Interviewer: The target is a GreA/GreB transcription elongation factor C-terminal domain-containing protein from Allomuricauda: MKYGSLILEKNDFLMTRKFMKQNCIWEDYIHTGVLEILDLNLNNAVVLDEGQMPSDIVRLYSEVTLVGSSDHQDSFRLVPPGEEDATTNQISVTSSLGASLIGFSKGDRITYGLPGSKISFTIEKVKQGRQKVKLSISDGDMQKMVPEQ

The starting binder is this nanobody: QVQLVESGGGLVQAGGSLRLSCAASGFTISNYTLAWFRRAPGKEREFVAAILSYSGFTFYTDSVKGRFTISRDHAKNTVSLQMNSLRPEDTAVYYCAARRVTYSAVVSEDDYYWGQGTRVTVSA

Predicted starting complex, target first:
């Protein structure tokens, strides 16, 4: 981790935790492993206001370019659950890939999966979206989701 | 010595309910991801439900969502699975599992402590 922890803007943090809580379906064993690590990393995350955010952090609505082990590059936009679209390369933040990326930065190397079948890539480029996620969390849910710093 | 002991299995009619319980000893559950897995006859062990260590958020396989509820009790050092609206396809041996939280996203069955299992049979 370039900054020593995940860094999230306040609304991205709260909404990512809301999406994890509400999207309770897991796809496989690997997906649960990624969500466990995201849960742990969010507990230790640095939460910033919009004006303090580094520009190279993966956020909701970021366009992210990844470089795999064969130098193959893929680009996609990270979106809330329900906004996925394979035809426009939009992936959910609660998917295995999306959950492995949120709050990481350009240059970070991500590895997850099984010991004999690892998925590895580097975050090559982060381009912020014009759209920013809107907060839609009750006060009670906010208290549970915001770590004490 | 680390140990997980499941209980609450049995025979039940379709549409019925069972509550499984798992007692953990040799560690406190507060630093662990807790899960239930099941193995149906002739099939591989599959994930059923998990509760994350920090947030307590719950995750379910699609076939049980809305019918099963995982919960934990820190005071009793237990994890439970409430199973409602049971179907014959839920017939399996159910295993309690626990994994100590680490910063590695490379995870396998070998990272879990496993109980011996409790049998659930759902008759038509």
């Amino acid at each position: 981790m370039k900054y020593g922890s995940l860094i999230l803007e306040k609304n991205d943090f709260l909404m990512t935790r809301k999406f994890m809580k509400q999207n309770c379906i897991w796809e496989d064993y690997i997906h649960t492993g990624v969500l466990e690590i995201l849960d742990l990393n969010l507990n230790n995350a640095v939460v910033l206001d919009e004006g303090q955010m580094p520009s190279d952090i993966v956020r909701l609505y970021s366009e992210v370019t990844l470089v795999g082990s064969s130098d193959h590059q893929d680009s996609f936009r990270l979106v809330p659950p329900g906004e996925e679209d394979a035809t426009t390369n939009q992936i959910s933040v609660t998917s295995s890939l999306g959950a492995s990326l949120i709050g990481f930065s350009k240059g970070d190397r991500i590895t997850y999966g099984l010991p004999g079948s690892k998925i590895s890539f580097t975050i090559e480029k982060v381009k912020q979206g014009r759209q920013k996620v809107k907060l839609s969390i009750s006060d009670g849910d906010m208290q549970k989701m915001v770590p004490e710093q | 010595q680390v140990q997980l002991v499941e209980s609450g299995g049995g025979l039940v009619q379709a549409g019925g309910s069972l509550r499984l319980s798992c007692a953990a000893s040799g560690f406190t559950i507060s630093n662990y991801t807790l899960a239930w897995f099941r193995r149906a006859p002739g099939k591989e062990r599959e994930f059923v439900a998990a509760i994350l260590s920090y947030s307590g958020f719950t995750f379910y396989t699609d076939s049980v969502k809305g019918r099963f509820t995982i919960s934990r009790d820190h005071a009793k050092n237990t994890v439970s699975l409430q199973m409602n609206s049971l179907r014959p396809e839920d017939t399996a041996v159910y295993y309690c599992a626990a994994r100590r939280v680490t910063y590695s996203a490379v995870v396998s069955e070998d990272d879990y402590y496993w109980g011996q299992g409790t049998r659930v049979t759902v008759s038509a």

Where do they meet?

Designer: Every structure and outcome here is computed rather than measured, so any of them may be mistaken. Numbering runs sequentially along each chain, without an antibody scheme.

The nanobody's CDR2 lies against target helices bearing Arg17, Met20, Leu35 and Asp39, while its CDR1 touches target Glu36. CDR3 reaches from target Leu40 to the stretch from Tyr112 to Lys118, pairing backbones with Gly113. Framework aromatics meet the target's Trp26 and Tyr29.

Interviewer: With that as the working design, what do L52Y and V107Y do?

Designer: The design is predicted to bind worse. In CDR2, Leu52 rests against target Glu36 and Asp39, and in CDR3, Val107 makes a backbone hydrogen bond with target Gly113. Tyrosines may crowd these spots, but the variant cannot be placed reliably, so its contacts are unknown.

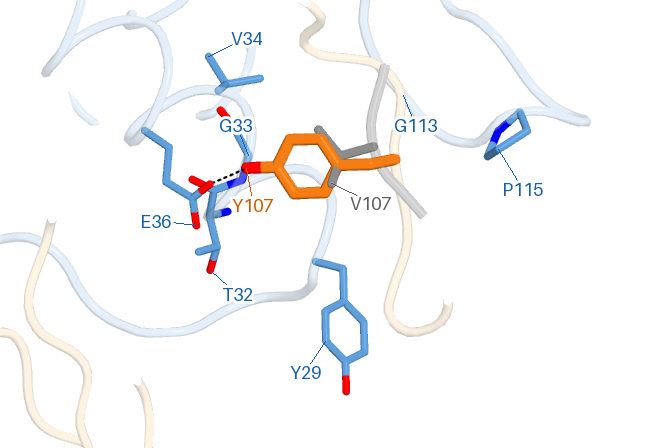
V107Y is shown with the old side chain gray, the new one orange and target residues, including Tyr29, Gly33 and Gly113, blue. In every panel, a dashed line is a polar contact in that particular model; the text follows the consensus of the predictions, so the two can differ.

Interviewer: What about T33Y, V101I and V106F?

Designer: That scores far below the working design. Originally, Thr33 in CDR1 hydrogen-bonds to target Glu36, Val101 touches target Leu40, and Val106 nestles among the target's Tyr112, Leu114, Pro115 and Lys118. Each mutation adds bulk, perhaps too much, though no dependable structure emerges.

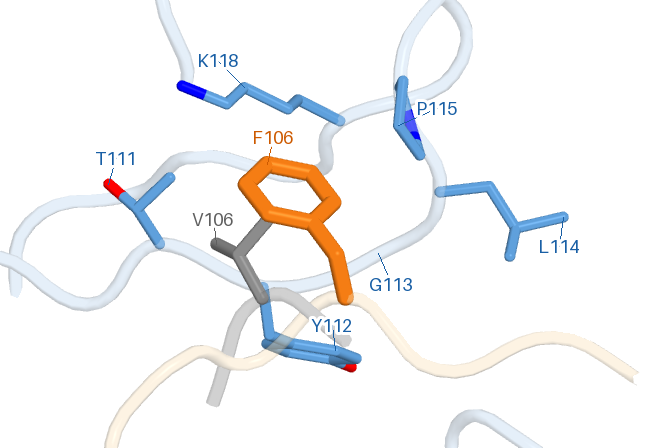
V106F is shown with target Tyr112, Leu114, Pro115 and Lys118.

Interviewer: And F59N with Y103I?

Designer: It is a much poorer predicted binder, of uncertain placement. Phe59 in CDR2 covers the target's Met20, Cys24 and Leu35, a greasy patch that polar asparagine probably suits badly. Tyr103 in CDR3 touches target Leu40 and hydrogen-bonds to Asn44, a bond isoleucine's side chain cannot make.

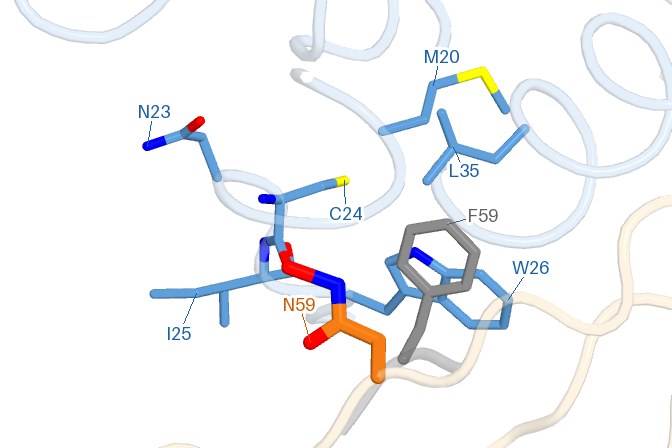
F59N is shown with target Met20, Cys24, Trp26 and Leu35.

Interviewer: How do L52N and S104I fare?

Designer: They score far below the working design. Asparagine puts an amide where Leu52 leans on target Glu36 and Asp39, while Ser104 in CDR3 only grazes target Ile37. Lost leucine packing is plausible, but the new contacts are unresolved.

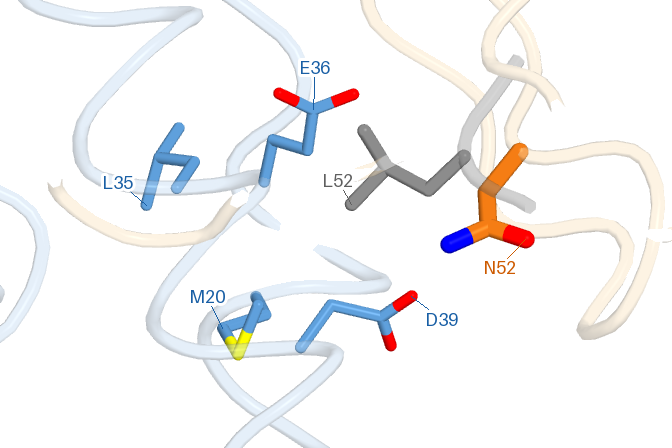
L52N is overlaid on the working design's pose, with target Leu35, Glu36 and Asp39.

Interviewer: What happens with S104M, V106Y and E109N?

Designer: This design is predicted to bind much worse, and its position is unclear. Within CDR3, Ser104 and Glu109 merely brush target Ile37 and Tyr29, respectively. Val106 sits closely against the target's loop, making the bulky tyrosine a suspect, though the mutations aren't separated.

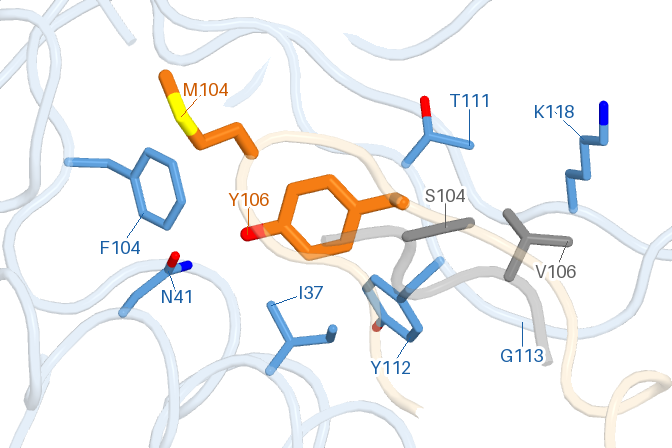
V106Y and S104M are overlaid on the working design's pose, with target Ile37, Tyr112 and Lys118.

Interviewer: And V107S with S108I?

Designer: The pair scores far below the working design. Val107 bonds to target Gly113 through its backbone, and Ser108 lies against target Pro115. Serine could make the same backbone bond, but may hold CDR3 less firmly than branched valine. There is no trustworthy structure to check that against.

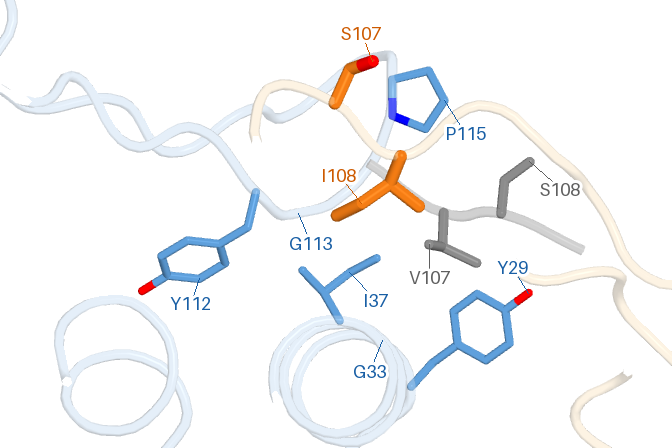
S108I and V107S are overlaid on the working design's pose, with target Tyr29, Gly113 and Pro115.

Interviewer: What of L52V, S104R and A105L?

Designer: They give a far poorer predicted binder, with no settled placement. Valine shortens Leu52's reach toward target Glu36 and Asp39, and arginine brings charge near target Ile37. Leucine enlarges Ala105, which touches target Tyr112 and pairs backbones with Gly113. Any of these could disturb the fit.

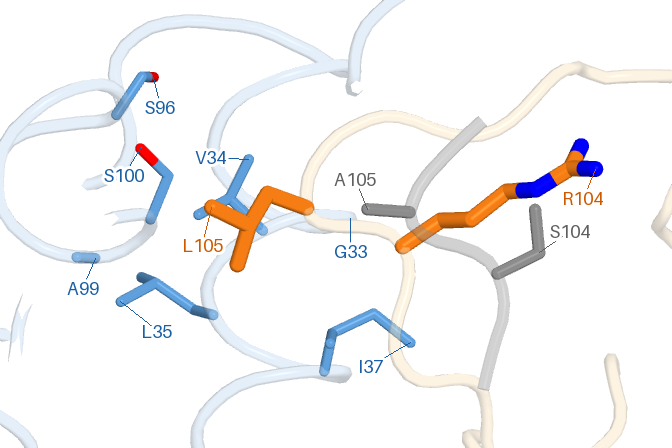
A105L and S104R are overlaid on the working design's pose, with target Val34 and Ile37.

Interviewer: Suppose A105L comes with F59Y instead?

Designer: That is predicted to bind worse than the working design. Tyr59 keeps target Met20 and Leu35, trades Cys24 for Trp26, and hydrogen-bonds to Met20's backbone. Leu105 retains alanine's contacts and adds target Val34 and Ile37, but binder Val106 loses target Tyr112. The added bulk may displace that neighbour, though the contacts don't clearly explain the decline.

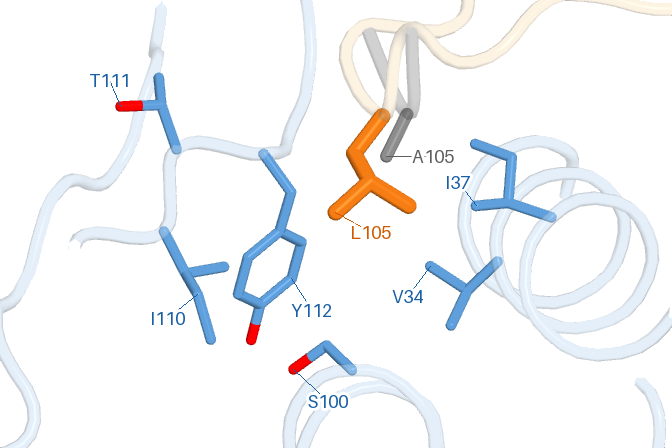
A105L is shown with target Val34, Ile37 and Tyr112.

Interviewer: What do Y103W and V106T give?

Designer: A much poorer predicted binder, whose contacts are uncertain. Tryptophan replaces Tyr103 with a larger ring system beside target Leu40 and Asn44. Threonine keeps Val106's shape but carries a hydroxyl, which may be unwelcome against the target's nonpolar Leu114 and Pro115.

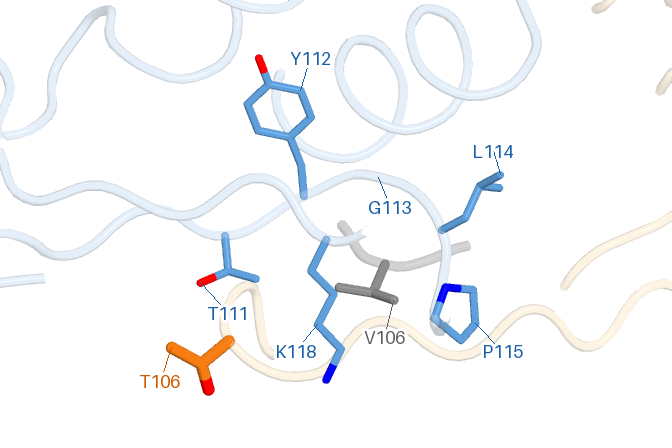
V106T is overlaid on the working design's pose, with target Tyr112, Leu114 and Pro115.

Interviewer: How about F57Y, Y103T and Y112I?

Designer: The design scores below the working one. Phe57 in CDR2 lies across target Arg17, Met20 and Lys21 and gains a hydroxyl. The binder's Tyr103 and Tyr112 lose rings that meet target Leu40 and Tyr29. Without a reliable structure, the cause stays open.

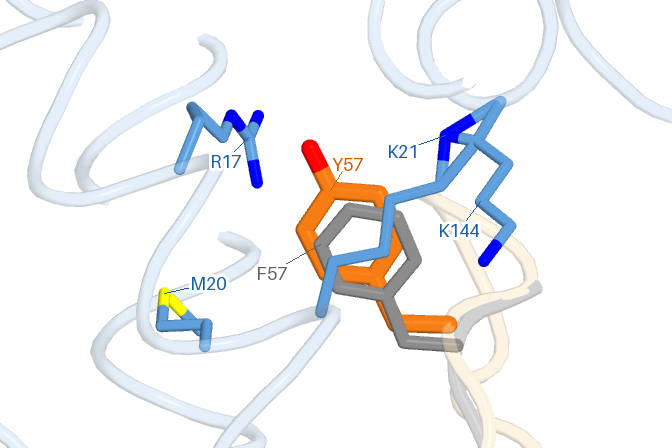
F57Y is shown with target Arg17, Met20 and Lys21.

Interviewer: And R99S with Y103F?

Designer: It is predicted to bind far worse and cannot be placed with confidence. Arg99 in CDR3 hardly touches target Glu36, yet its positive charge may complement that acidic helix. Phenylalanine also lacks the hydroxyl that Tyr103 can offer target Asn44.

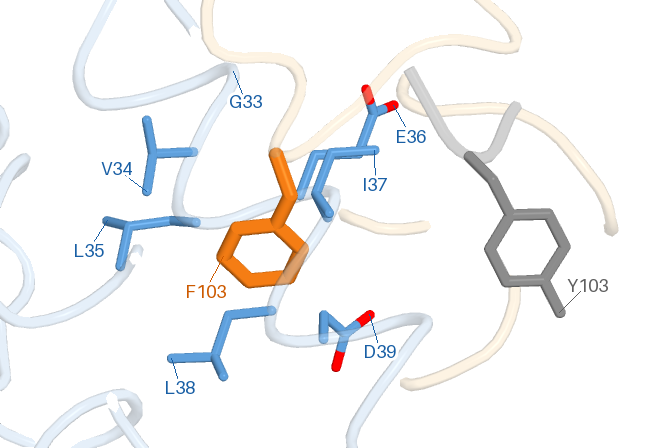
Y103F is overlaid on the working design's pose, with target Glu36, Ile37 and Asp39.

Interviewer: What comes of Y103D and Y112Q?

Designer: They score about level with the working design, which stays. Asp103 gives up target Leu40 and Asn44 and just skims Ile37. Gln112 keeps the packing against target Tyr29 and adds a hydrogen bond to it. Elsewhere, Leu52 loses target Glu36, and Ala105 loses its bond to target Gly113. The new bond may offset some losses, and Tyr103 appears replaceable in this pairing.

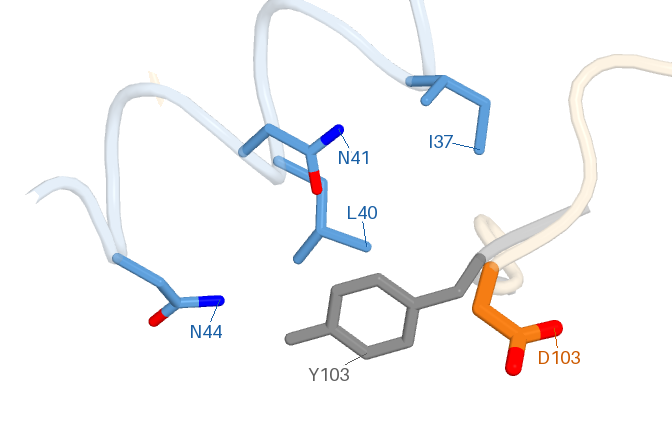
Y103D is shown with target Ile37, Leu40 and Asn44.

Interviewer: What about S53F and R99Y?

Designer: That makes a far poorer predicted binder. Ser53 in CDR2 lightly touches target Asp39, as Arg99 does target Glu36. The rings may not fit, or arginine's charge may be missed, but the modelled placement is too doubtful to say.

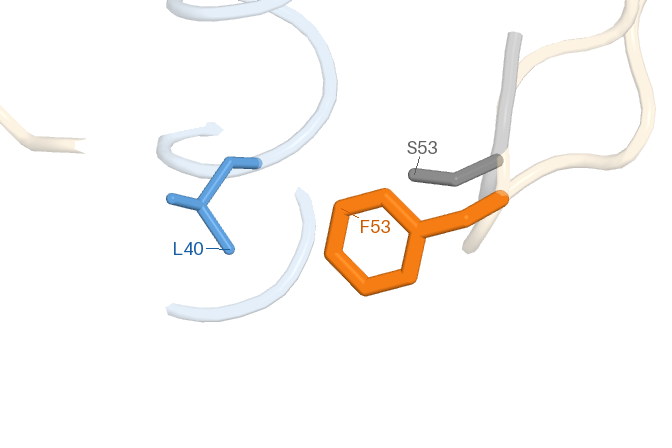
S53F is shown with target Leu40.

Interviewer: And A105S with V106G?

Designer: This scores far below the working design, with no clear arrangement. Both original CDR3 residues press against target Tyr112. Serine adds polarity, while glycine removes the side chain and loosens the backbone, probably weakening the fit along the target's loop.

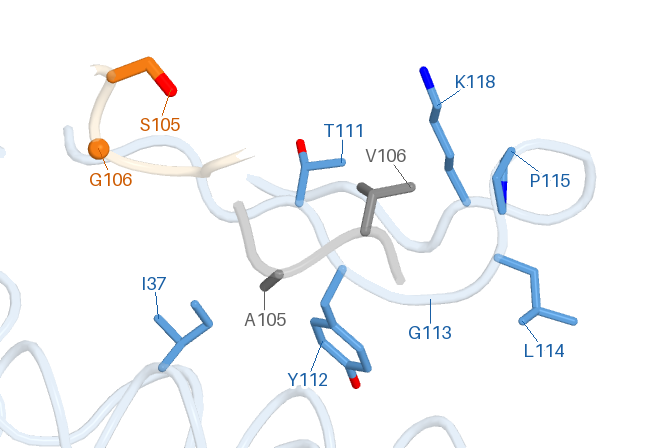
A105S and V106G are overlaid on the working design's pose, with target Tyr112, Gly113 and Leu114.

Interviewer: How do F57S and V107E turn out?

Designer: The design is predicted to bind much worse. Serine removes the ring covering target Met20, Arg17 and Lys21. Glutamate brings a charge where Val107 pairs with target Gly113, and burying it could be costly. Both are inferences, since the new contacts are unknown.

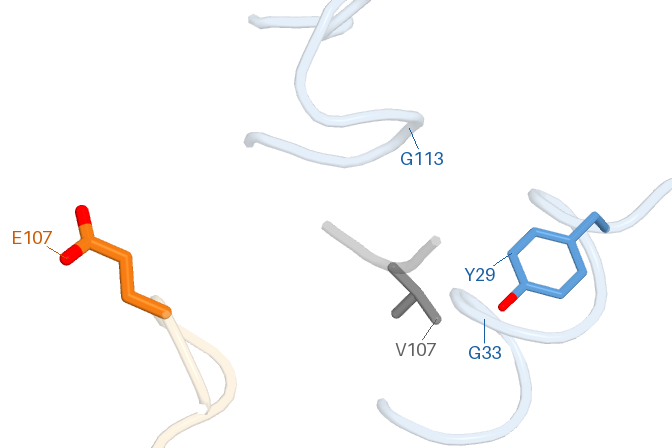
V107E is overlaid on the working design's pose, with target Tyr29, Gly33 and Gly113.

Interviewer: What do T102M and Y103M do?

Designer: They yield a poorer predicted binder. In CDR3, Thr102 only brushes target Ile37 and Leu40, while Tyr103 meets target Leu40 and Asn44. Flexible methionines might support the loop less well, but no firm structure explains the result.

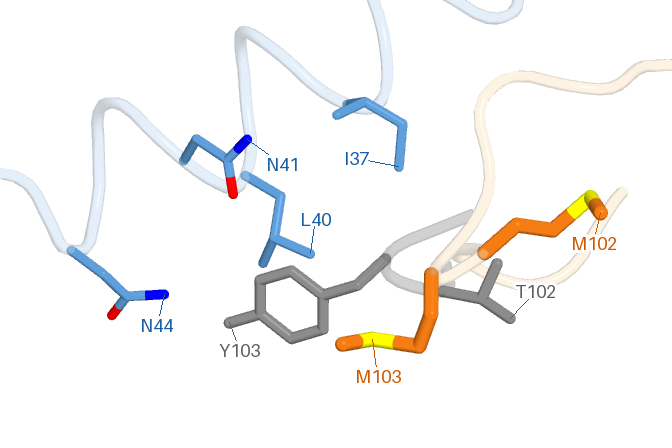
Y103M and T102M are shown with target Ile37, Leu40 and Asn44.

Interviewer: And S55F with R100E?

Designer: It is predicted to bind better and becomes the working design. Ser55 in CDR2 hydrogen-bonds to target Asp39 through both side chain and backbone. Phe55 keeps the backbone bond, adds one to target Lys21, and lies against the target's Arg17, Leu42, Asn43 and Pro147. Nearby, Ser53's backbone now bonds to target Asp39, Phe57 touches that aspartate, and Tyr54 pairs backbones with target Glu148.

Position 100 in CDR3 has no lasting target contact before or after. The ring's extra coverage is the likelier explanation, but the charge reversal could contribute.

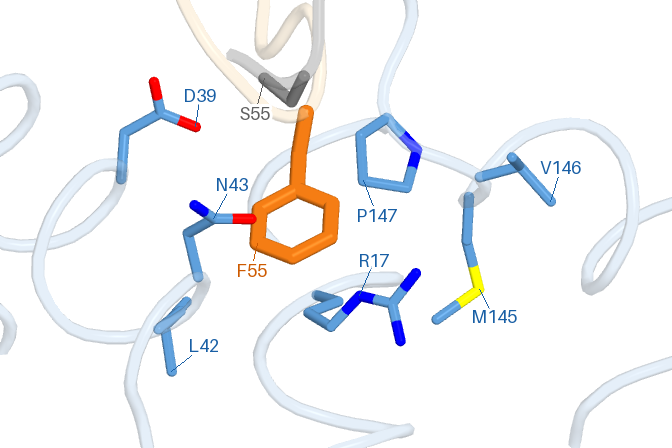
S55F is shown with target Arg17, Asp39, Leu42, Asn43 and Pro147.

Interviewer: What about S53A, Y54F and V107I on that background?

Designer: The design scores far above the working one and replaces it. Ala53 and Phe54 retain the backbone bonds to target Asp39, and the ring still covers target Asp39, Leu40 and Asn43, while their contacts with target Glu148 and Gln149 disappear. Ile107 keeps valine's bond to target Gly113 and its contact with Gly33, and extends to target Tyr29 and Thr32. Binder Val101 also regains target Leu40. Shedding hydroxyls may make CDR2 easier to bury, and isoleucine may fill spare room, but their shares cannot be separated.

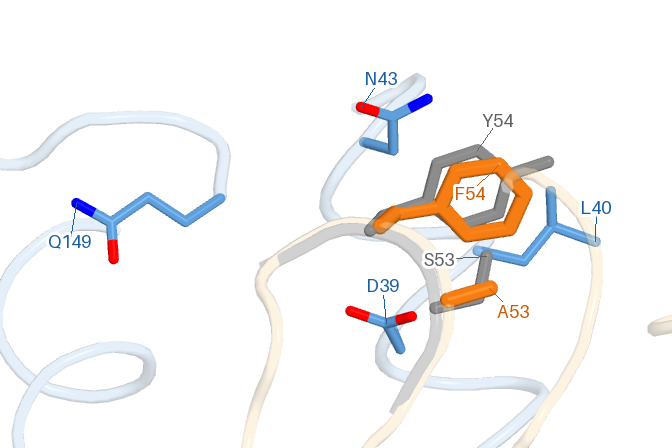
Y54F and S53A are shown with target Asp39, Leu40, Asn43 and Gln149.

Interviewer: Which design is best overall?

Designer: The one carrying S53A, Y54F, S55F, R100E and V107I. It is predicted to bind far better than the start, with a confidently modelled interface. Its sequence is: QVQLVESGGGLVQAGGSLRLSCAASGFTISNYTLAWFRRAPGKEREFVAAILAFFGFTFYTDSVKGRFTISRDHAKNTVSLQMNSLRPEDTAVYYCAAREVTYSAVISEDDYYWGQGTRVTVSA

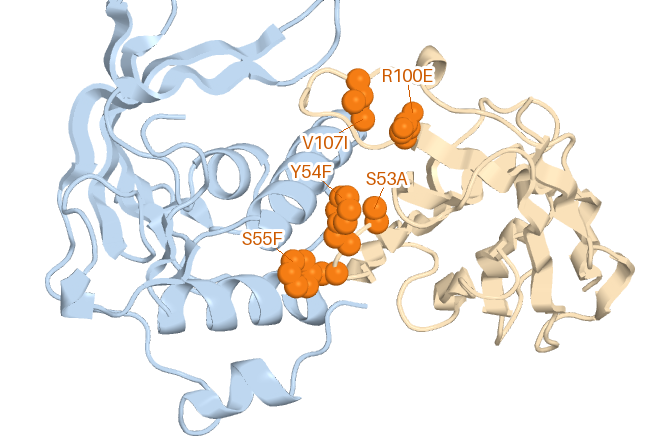
The whole final complex shows the target in pale blue and the binder in pale orange, with side chains that differ from the start as orange spheres.

Interviewer: So what does this target want from a binder?

Designer: The predictions favor a nonpolar CDR2 whose backbone at positions 53 to 55 hydrogen-bonds to target Asp39. That means leucine at 52, a small residue at 53, and phenylalanines at 54, 55, 57 and 59 spread over the target's helices.

In CDR3, they favor compact Ala105 and Val106 against target Tyr112, and isoleucine at 107, with the backbones of 105 and 107 paired to target Gly113. Binder Thr33 hydrogen-bonds to target Glu36, and Arg99 forms a salt bridge with it in the final model. The binder's aromatic Phe37 and Tyr112 meet target Tyr29, and its Phe47 meets target Trp26.

The predictions disfavor designs that replace Leu52, Arg99, Ala105 or Val106, put small polar residues at 57 or 59, or put tyrosine, serine or glutamate at 107. Those mutations always come with others, so each is a caution rather than an isolated effect.